# Editing an antibody against ribosome-binding factor A

The target was ribosome-binding factor A from Clostridia, a protein that helps the small ribosomal subunit mature.

Target sequence: MAVIESEFKKALSEVISEMKDPRISGMTSVTRIEISRDLSCAKAYISVYDDEKKKKSTFETLAHAEHFIKNEIGSKISIRRLPEIRFIPDYSIEYGSRINELLKKV

The site combined a helical face, which included the target's Phe68 and Glu72, with a neighbouring loop around its Lys20. The binder was an antibody Fv, numbered sequentially along each chain.

Starting design: VH: EVQLVESGGGLVQPGGSLRLSCAASGFTLSNYKMHWVRQAPGKGLEWVGWIASKFYATNYADSVKGRFTISADTSKNTAYLQMNSLRAEDTAVYYCARGRKIRSKSASYSNIMDYWGQGTLVTVSS VL: DIQMTQSPSSLSASVGDRVTITCRASQDIRRKLAWYQQKPGKAPKLLIYSASSLQSGVPSRFSGSGSGTDFTLTISSLQPEDFATYYCQQTKIPPFTFGQGTKVEIK

Predicted structure:
Amino acid sequence: MAVIESEFKKALSEVISEMKDPRISGMTSVTRIEISRDLSCAKAYISVYDDEKKKKSTFETLAHAEHFIKNEIGSKISIRRLPEIRFIPDYSIEYGSRINELLKKV
Amino acid sequence: EVQLVESGGGLVQPGGSLRLSCAASGFTLSNYKMHWVRQAPGKGLEWVGWIASKFYATNYADSVKGRFTISADTSKNTAYLQMNSLRAEDTAVYYCARGRKIRSKSASYSNIMDYWGQGTLVTVSS
Amino acid sequence: DIQMTQSPSSLSASVGDRVTITCRASQDIRRKLAWYQQKPGKAPKLLIYSASSLQSGVPSRFSGSGSGTDFTLTISSLQPEDFATYYCQQTKIPPFTFGQGTKVEIK
């Protein structure tokens, strides 16, 4: 599982980097991939370093392109079943920064 | 009827630039991956790159990366190949070809080319 | 890059002969292989995709087989109109490399 999640992450990152859609932030990265055991679903955690409008447009655009992205990944990796992809915001960096800012106010 | 017509080929000096066009009819170009493939005189086929214009996605062979740019104008149903810093080894007949339909659910069709244009000759020579 | 090697480079055969062309990939491409026919002065024409699937409008005398690294195009009964050069292409990952071609001449 860890090997296939790593290969999937690399392939997804490559596909996103090939998309020059202006609605996708240039500061978009795939941070983690979780694939279900039956390979039916892949959760792709995405970090976007941009304003809220651009973050929203990035996730909407990725979701709209899901079938295209899935097919491009299928041409790059060997996988028994090609999962449906859910793009999930990764707030871990922002959460840590918000905690630090709150601690400074004390 | 599906048709692809390339144009814009000609004679150009090394270091020069040229833009090729691929006018599509009988289908909506933005619904398909569009490929460029070249063939040097008396030689085999070499894949150049593709565009999926609906998703603003492109991909290029290493031999042309950084020098060639594939684009599309959906209002004209036309794809373009901009060739810069041309070299003698870029001399070839350039074909555009229609790839698989974007949003196809079948991975078994990936990257085949079912309809091709007639080609346009680019000669890079002093 | 995945190298595609065709064999033979050329052949001569008589009308009615069974002709076999092979294509070898430098690494596993599963079944992501296409075969094209090119006649002089013309663009290539897709014959076979996914290693063995016949493109619409292509005569049933053409067939493809193989998976992994070794692939075969077969013409079961060669016809005069089959004079052409044949190319295999891997369709798995960019660059989508072609074999060097096999020229088929009719005696």

All structures and binding outcomes here were computed, and none was measured. Each round edited the parent, meaning the best design up to that point.

## Round 1: heavy-chain Phe55Gln + Tyr56Arg

In CDR-H2, Phe55 rested against the target's Ala65 and Phe68. Tyr56 lay along target residues Lys20 to Pro22, sharing a backbone hydrogen bond with Lys20. Replacing both was predicted to weaken binding greatly, and the variant could not be placed reliably. Losing the rings probably cost nonpolar contact, though neither edit was isolated.

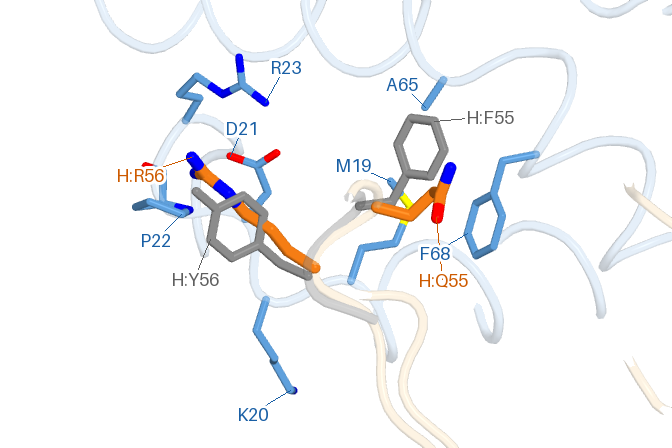
Heavy-chain Phe55Gln + Tyr56Arg laid onto the parent's pose, with old side chains gray, new ones orange and target residues, including Lys20, Pro22 and Phe68, blue. In every panel, a dashed line is a polar contact in that particular model; some don't hold up in repeat predictions, and the text doesn't count them.

## Round 2: heavy-chain Ala57His

Ala57 sat against the target's Met19 and Phe68. Histidine came out far behind in the prediction, with no dependable pose. Its ring probably needed more room than this spot offered.

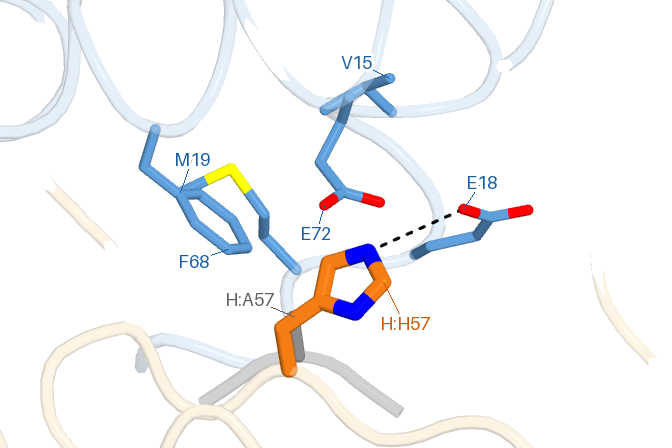
Heavy-chain Ala57His beside target Glu18, Met19 and Phe68.

## Round 3: heavy-chain Ala52Leu + Thr58Asn

Ala52 touched the target's Phe68, and Thr58 shared a backbone hydrogen bond with its Glu18. The pair was predicted to be very harmful, leaving the pose uncertain. Leucine may have crowded Phe68, or asparagine may have shifted the backbone.

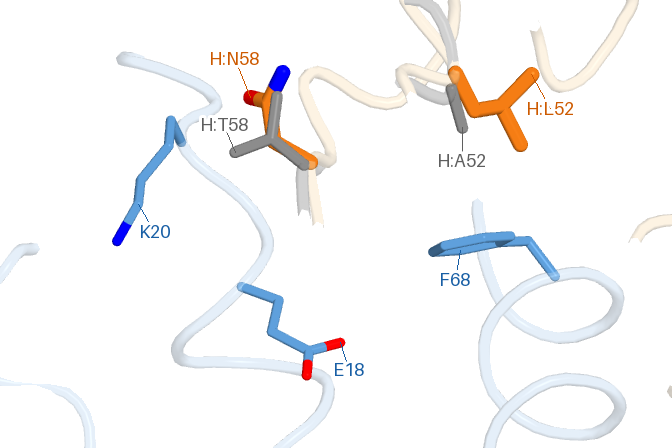
Heavy-chain Ala52Leu + Thr58Asn near target Glu18, Lys20 and Phe68.

## Round 4: heavy-chain Phe55Pro

This edit removed the ring covering the target's Ala65 and Phe68. The variant was predicted to bind more weakly and had no reliable placement. Proline likely covered less of that surface and constrained the loop.

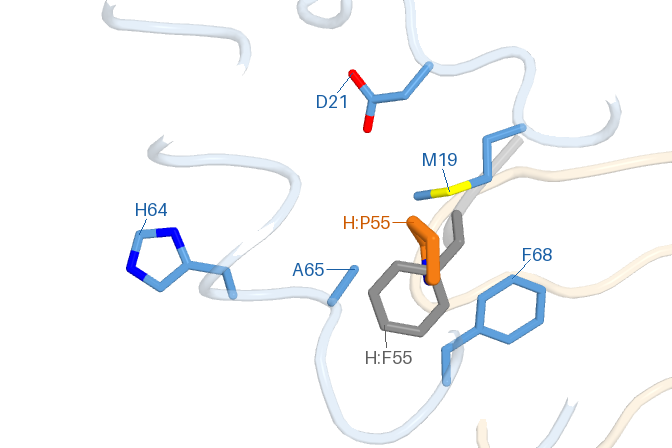
Heavy-chain Phe55Pro facing target His64, Ala65 and Phe68.

## Round 5: heavy-chain Phe55Leu

Leucine offered another nonpolar side chain in place of the ring against the target's Ala65 and Phe68. It was predicted to weaken binding sharply, and the pose was unresolved. Hydrophobicity alone seemed insufficient, suggesting a need for a broad, flat ring.

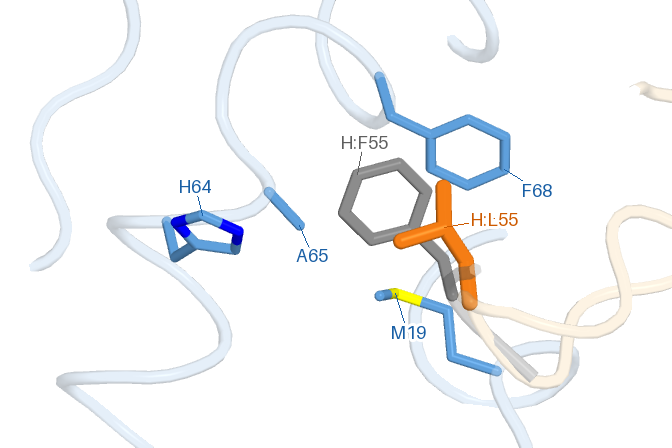
Heavy-chain Phe55Leu facing target Met19, Ala65 and Phe68.

## Round 6: heavy-chain Ser104Leu + Lys105Leu

In CDR-H3, Ser104 made a backbone hydrogen bond with the target's Asn71, while Lys105 grazed its His67. The double edit came out behind in the prediction, without a trustworthy pose. Two leucines may have suited this polar edge poorly.

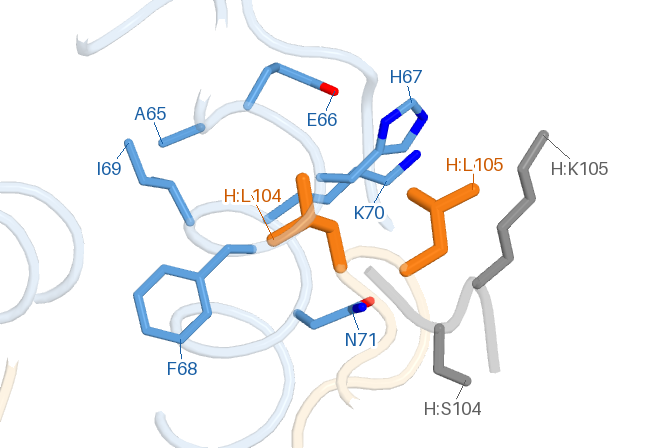
Heavy-chain Ser104Leu + Lys105Leu laid onto the parent's pose near target His67 and Asn71.

## Round 7: heavy-chain Lys54Glu

Lys54, in CDR-H2, had no lasting contact with the target. Reversing its charge was predicted to strengthen binding greatly, and this variant became the parent.

Glu54 formed a hydrogen bond to the target's His64 and a backbone hydrogen bond with its Arg23. Heavy-chain Phe55 now also reached target Met19 and His64, and heavy-chain Trp50 met target Phe68, although heavy-chain Asn59 lost its bond to target Glu18. Removing a positive charge near Arg23 plausibly let the loop settle closer.

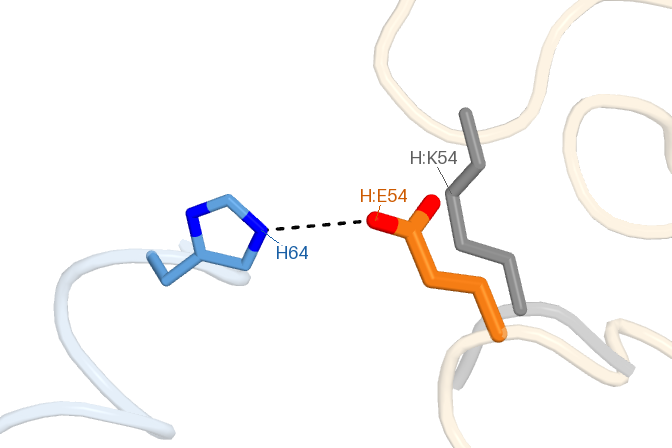
Heavy-chain Lys54Glu beside target His64.

## Round 8: light-chain Arg30Leu

Arg30, in CDR-L1, had initially bonded to the backbone of target Gly74 but held no steady contact in this parent. Leucine was predicted to be harmless, though no improvement, and was not kept. It also stayed clear of the target, while light-chain Lys92 gained a hydrogen bond to target Ser78. Position 30 appeared to contribute little.

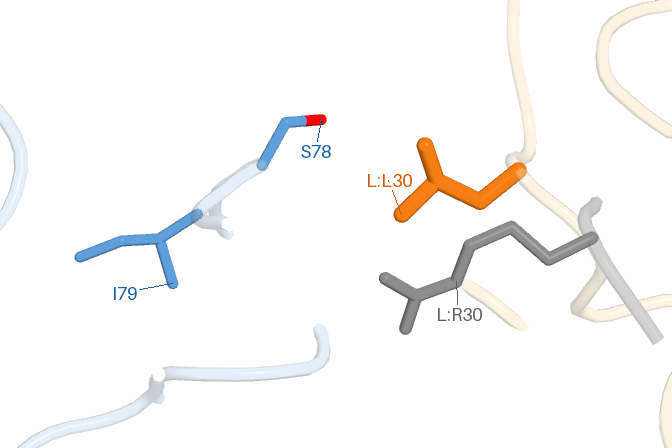
Light-chain Arg30Leu with target Ser78 and Ile79.

## Round 9: heavy-chain Lys33Ser

Lys33, in CDR-H1, formed a salt bridge with the target's Glu72. With serine, the design was predicted to bind far more weakly and lacked a credible pose. A short, neutral side chain could not replace that charge pair, which was probably an anchor.

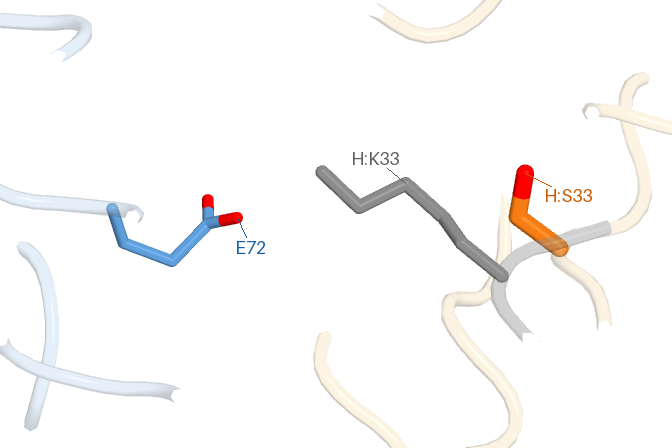
Heavy-chain Lys33Ser opposite target Glu72.

## Round 10: heavy-chain Tyr56Glu + Arg103Tyr

Tyr56 followed the target's loop from Lys20 to Pro22, and Arg103, in CDR-H3, leaned on its His64. The prediction put this variant far behind and gave no firm placement. Glutamate may have been repelled by target Asp21, but the loss of Arg103 could also have been responsible.

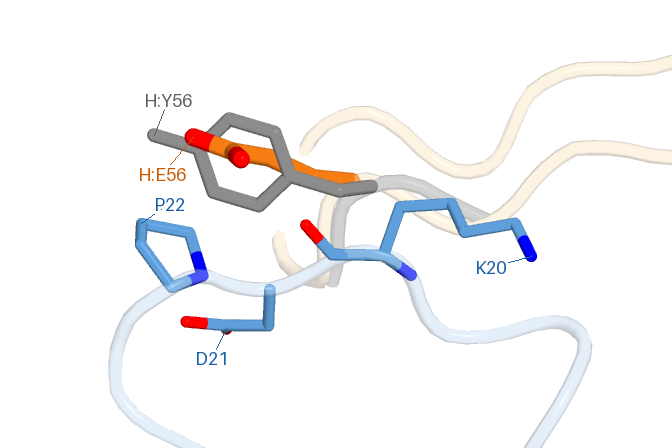
Heavy-chain Tyr56Glu beside target Lys20, Asp21 and Pro22.

## Round 11: heavy-chain Tyr56Val

Here Tyr56, which touched target Lys20, Asp21 and Pro22, was changed alone. Predicted binding stayed about the same, and the parent was retained. Valine lost Pro22 but kept the other contacts, including the backbone bond to Lys20. That bond apparently mattered more than the ring.

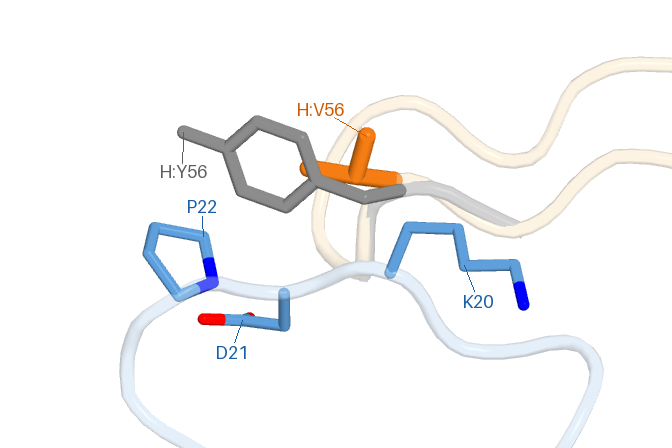
Heavy-chain Tyr56Val beside target Lys20, Asp21 and Pro22.

## Round 12: heavy-chain Ala57Arg + light-chain Lys92Arg

Ala57 nestled against the target's Met19 and Phe68, while Lys92, in CDR-L3, brushed its Ser75 and Ser78. Together the edits were predicted to be very harmful. Arg57 gained a salt bridge with target Glu18 and still touched Phe68, but lost Met19. Arg92 made only glancing contacts. As with histidine, bulk at position 57 was the likelier problem, and the new salt bridge did not rescue the design.

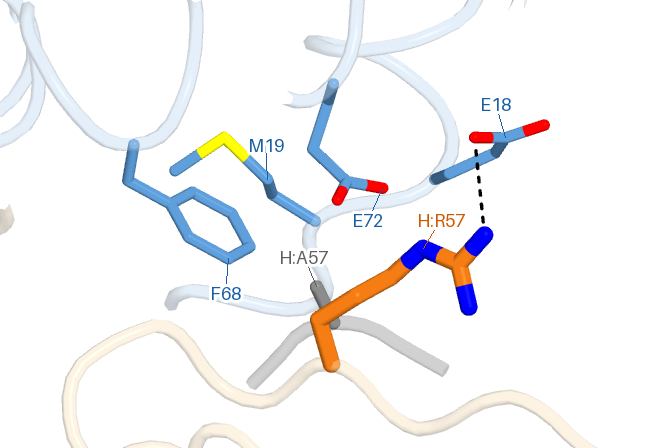
Heavy-chain Ala57Arg among target Glu18, Met19 and Phe68.

## Round 13: heavy-chain Tyr109Asn + light-chain Ile93Leu

Tyr109, in CDR-H3, touched the target's Asn71, and Ile93, in CDR-L3, touched its Ser75. The variant came out level in the prediction and was set aside. Asn109 lost contact, while Leu93 kept Ser75 and added target Lys76. Either both edits mattered little or their effects cancelled.

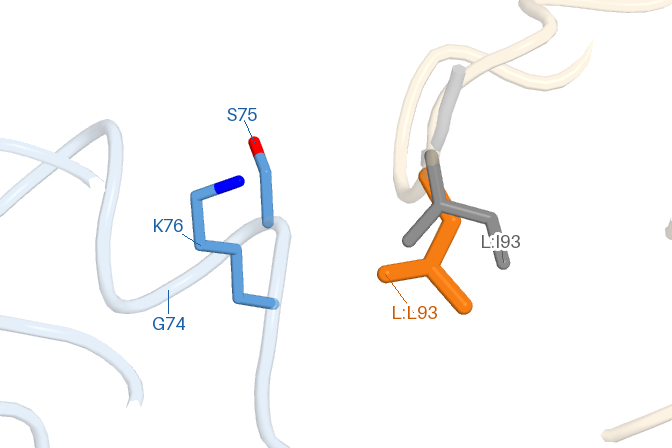
Light-chain Ile93Leu beside target Ser75 and Lys76.

## Round 14: heavy-chain Phe55Ile + Lys105His

Phe55 now covered the target's Met19, His64, Ala65 and Phe68, and Lys105 lay against its His67. These edits were predicted to weaken binding severely, leaving no reliable pose. This fitted the apparent need for a ring at position 55, though His105 may have contributed.

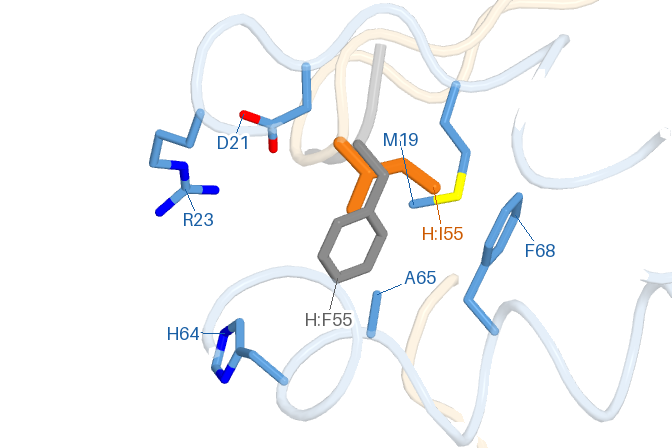
Heavy-chain Phe55Ile among target Met19, His64, Ala65 and Phe68.

## Round 15: heavy-chain Phe55Tyr + light-chain Lys92Arg

Phe55 occupied the same patch around target Phe68, and Lys92 skimmed target Ser75 and Ser78. This variant was predicted to bind more tightly and became the parent.

Tyr55 preserved the ring's contacts and added hydrogen bonds to the side chain and backbone of target His64, while heavy-chain Glu54 gave up its bond there. Arg92 only brushed target Ser75, Ile77 and Ser78. The added hydroxyl was a plausible source of the gain, but it was not tested alone.

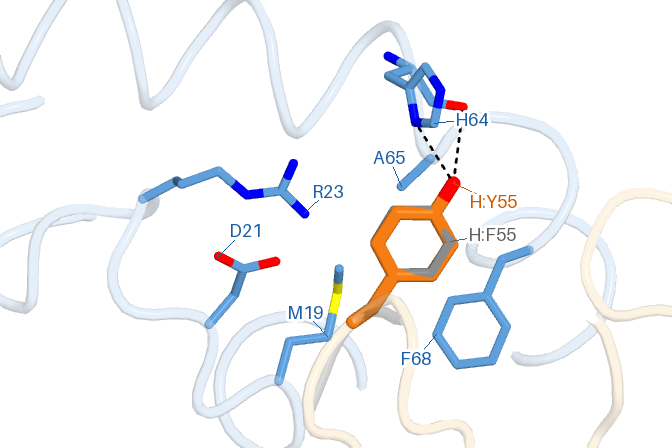
Heavy-chain Phe55Tyr among target Met19, His64, Ala65 and Phe68.

## Round 16: heavy-chain Ala57Ser + Thr58Pro

Ala57 still met the target's Met19 and Phe68, whereas Thr58 now only grazed its Glu18. The pair fell far behind in the prediction, with its placement uncertain. Serine put a hydroxyl against a nonpolar patch and proline may have distorted the backbone, so either could have been the cause.

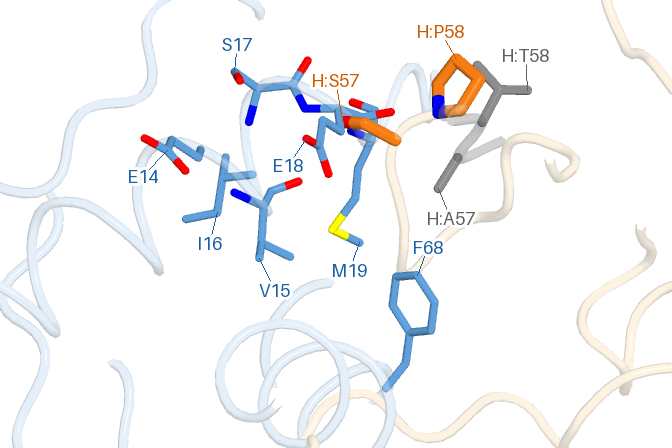
Heavy-chain Ala57Ser + Thr58Pro laid onto the parent's pose near target Glu18, Met19 and Phe68.

## Round 17: heavy-chain Tyr109Ser + light-chain Ile93Ser

In this parent, Tyr109 made only slight contact with target Asn71, as did Ile93 with target Ser75. The two serines were predicted to be helpful and were kept.

Ser109 had no steady contact and Ser93 remained marginal, but light-chain Arg92 gained hydrogen bonds to the backbone of target Gly74 and Ile77. Smaller side chains may have let it settle there, though neither edit could be credited alone.

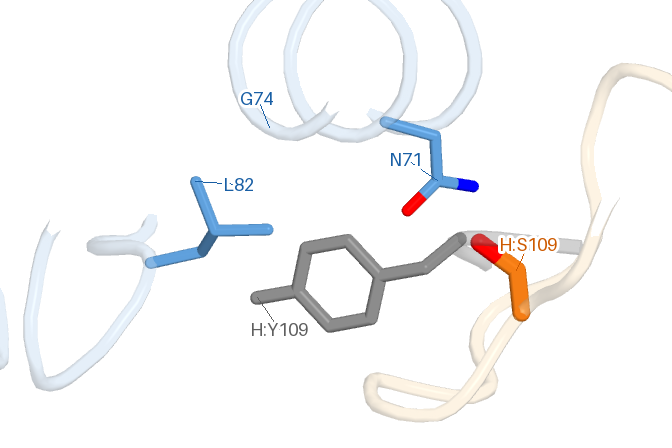
Heavy-chain Tyr109Ser with target Asn71 and Gly74.

## The resulting design

The best design carried heavy-chain Lys54Glu + Phe55Tyr + Tyr109Ser and light-chain Lys92Arg + Ile93Ser. It was predicted to bind far more tightly than the starting design, with a confidently modelled interface.

Final design: VH: EVQLVESGGGLVQPGGSLRLSCAASGFTLSNYKMHWVRQAPGKGLEWVGWIASEYYATNYADSVKGRFTISADTSKNTAYLQMNSLRAEDTAVYYCARGRKIRSKSASSSNIMDYWGQGTLVTVSS VL: DIQMTQSPSSLSASVGDRVTITCRASQDIRRKLAWYQQKPGKAPKLLIYSASSLQSGVPSRFSGSGSGTDFTLTISSLQPEDFATYYCQQTRSPPFTFGQGTKVEIK

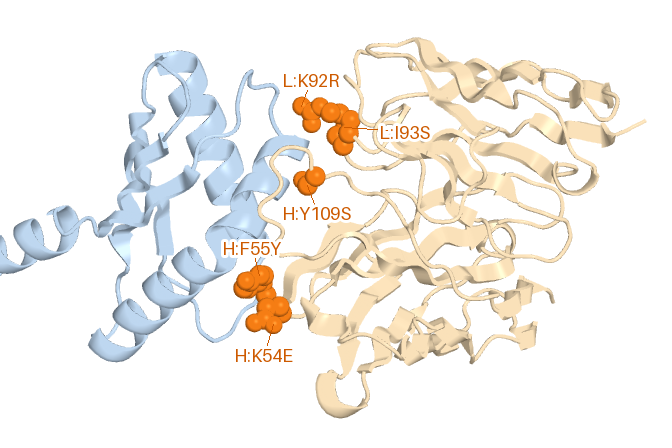
The final complex, with the target pale blue, the binder pale orange and side chains that differ from the start as orange spheres.

## What this target wants

The predictions favored a close-fitting CDR-H2 over the target's Met19 and Phe68. That meant an aromatic ring at heavy-chain 55, with tyrosine also bonding to target His64, supported by heavy-chain Trp50, Ala52 and Ala57. Heavy-chain 56 accepted tyrosine or valine, both keeping the backbone bond to target Lys20.

Around this core, the favored design paired complementary charges: heavy-chain Glu54 with target Arg23, and heavy-chain Lys33 and Arg100 with target Glu72. Light-chain Arg92 bonded to the target's backbone when serines occupied light-chain 93 and heavy-chain 109.

On the heavy chain, the predictions argued against lysine at 54, non-aromatic residues at 55, bulk at 57 and removing Lys33. Charge at 56 and changes at 52, 58 and 103 to 105 also fared poorly, but only in paired edits, so those cautions were less certain.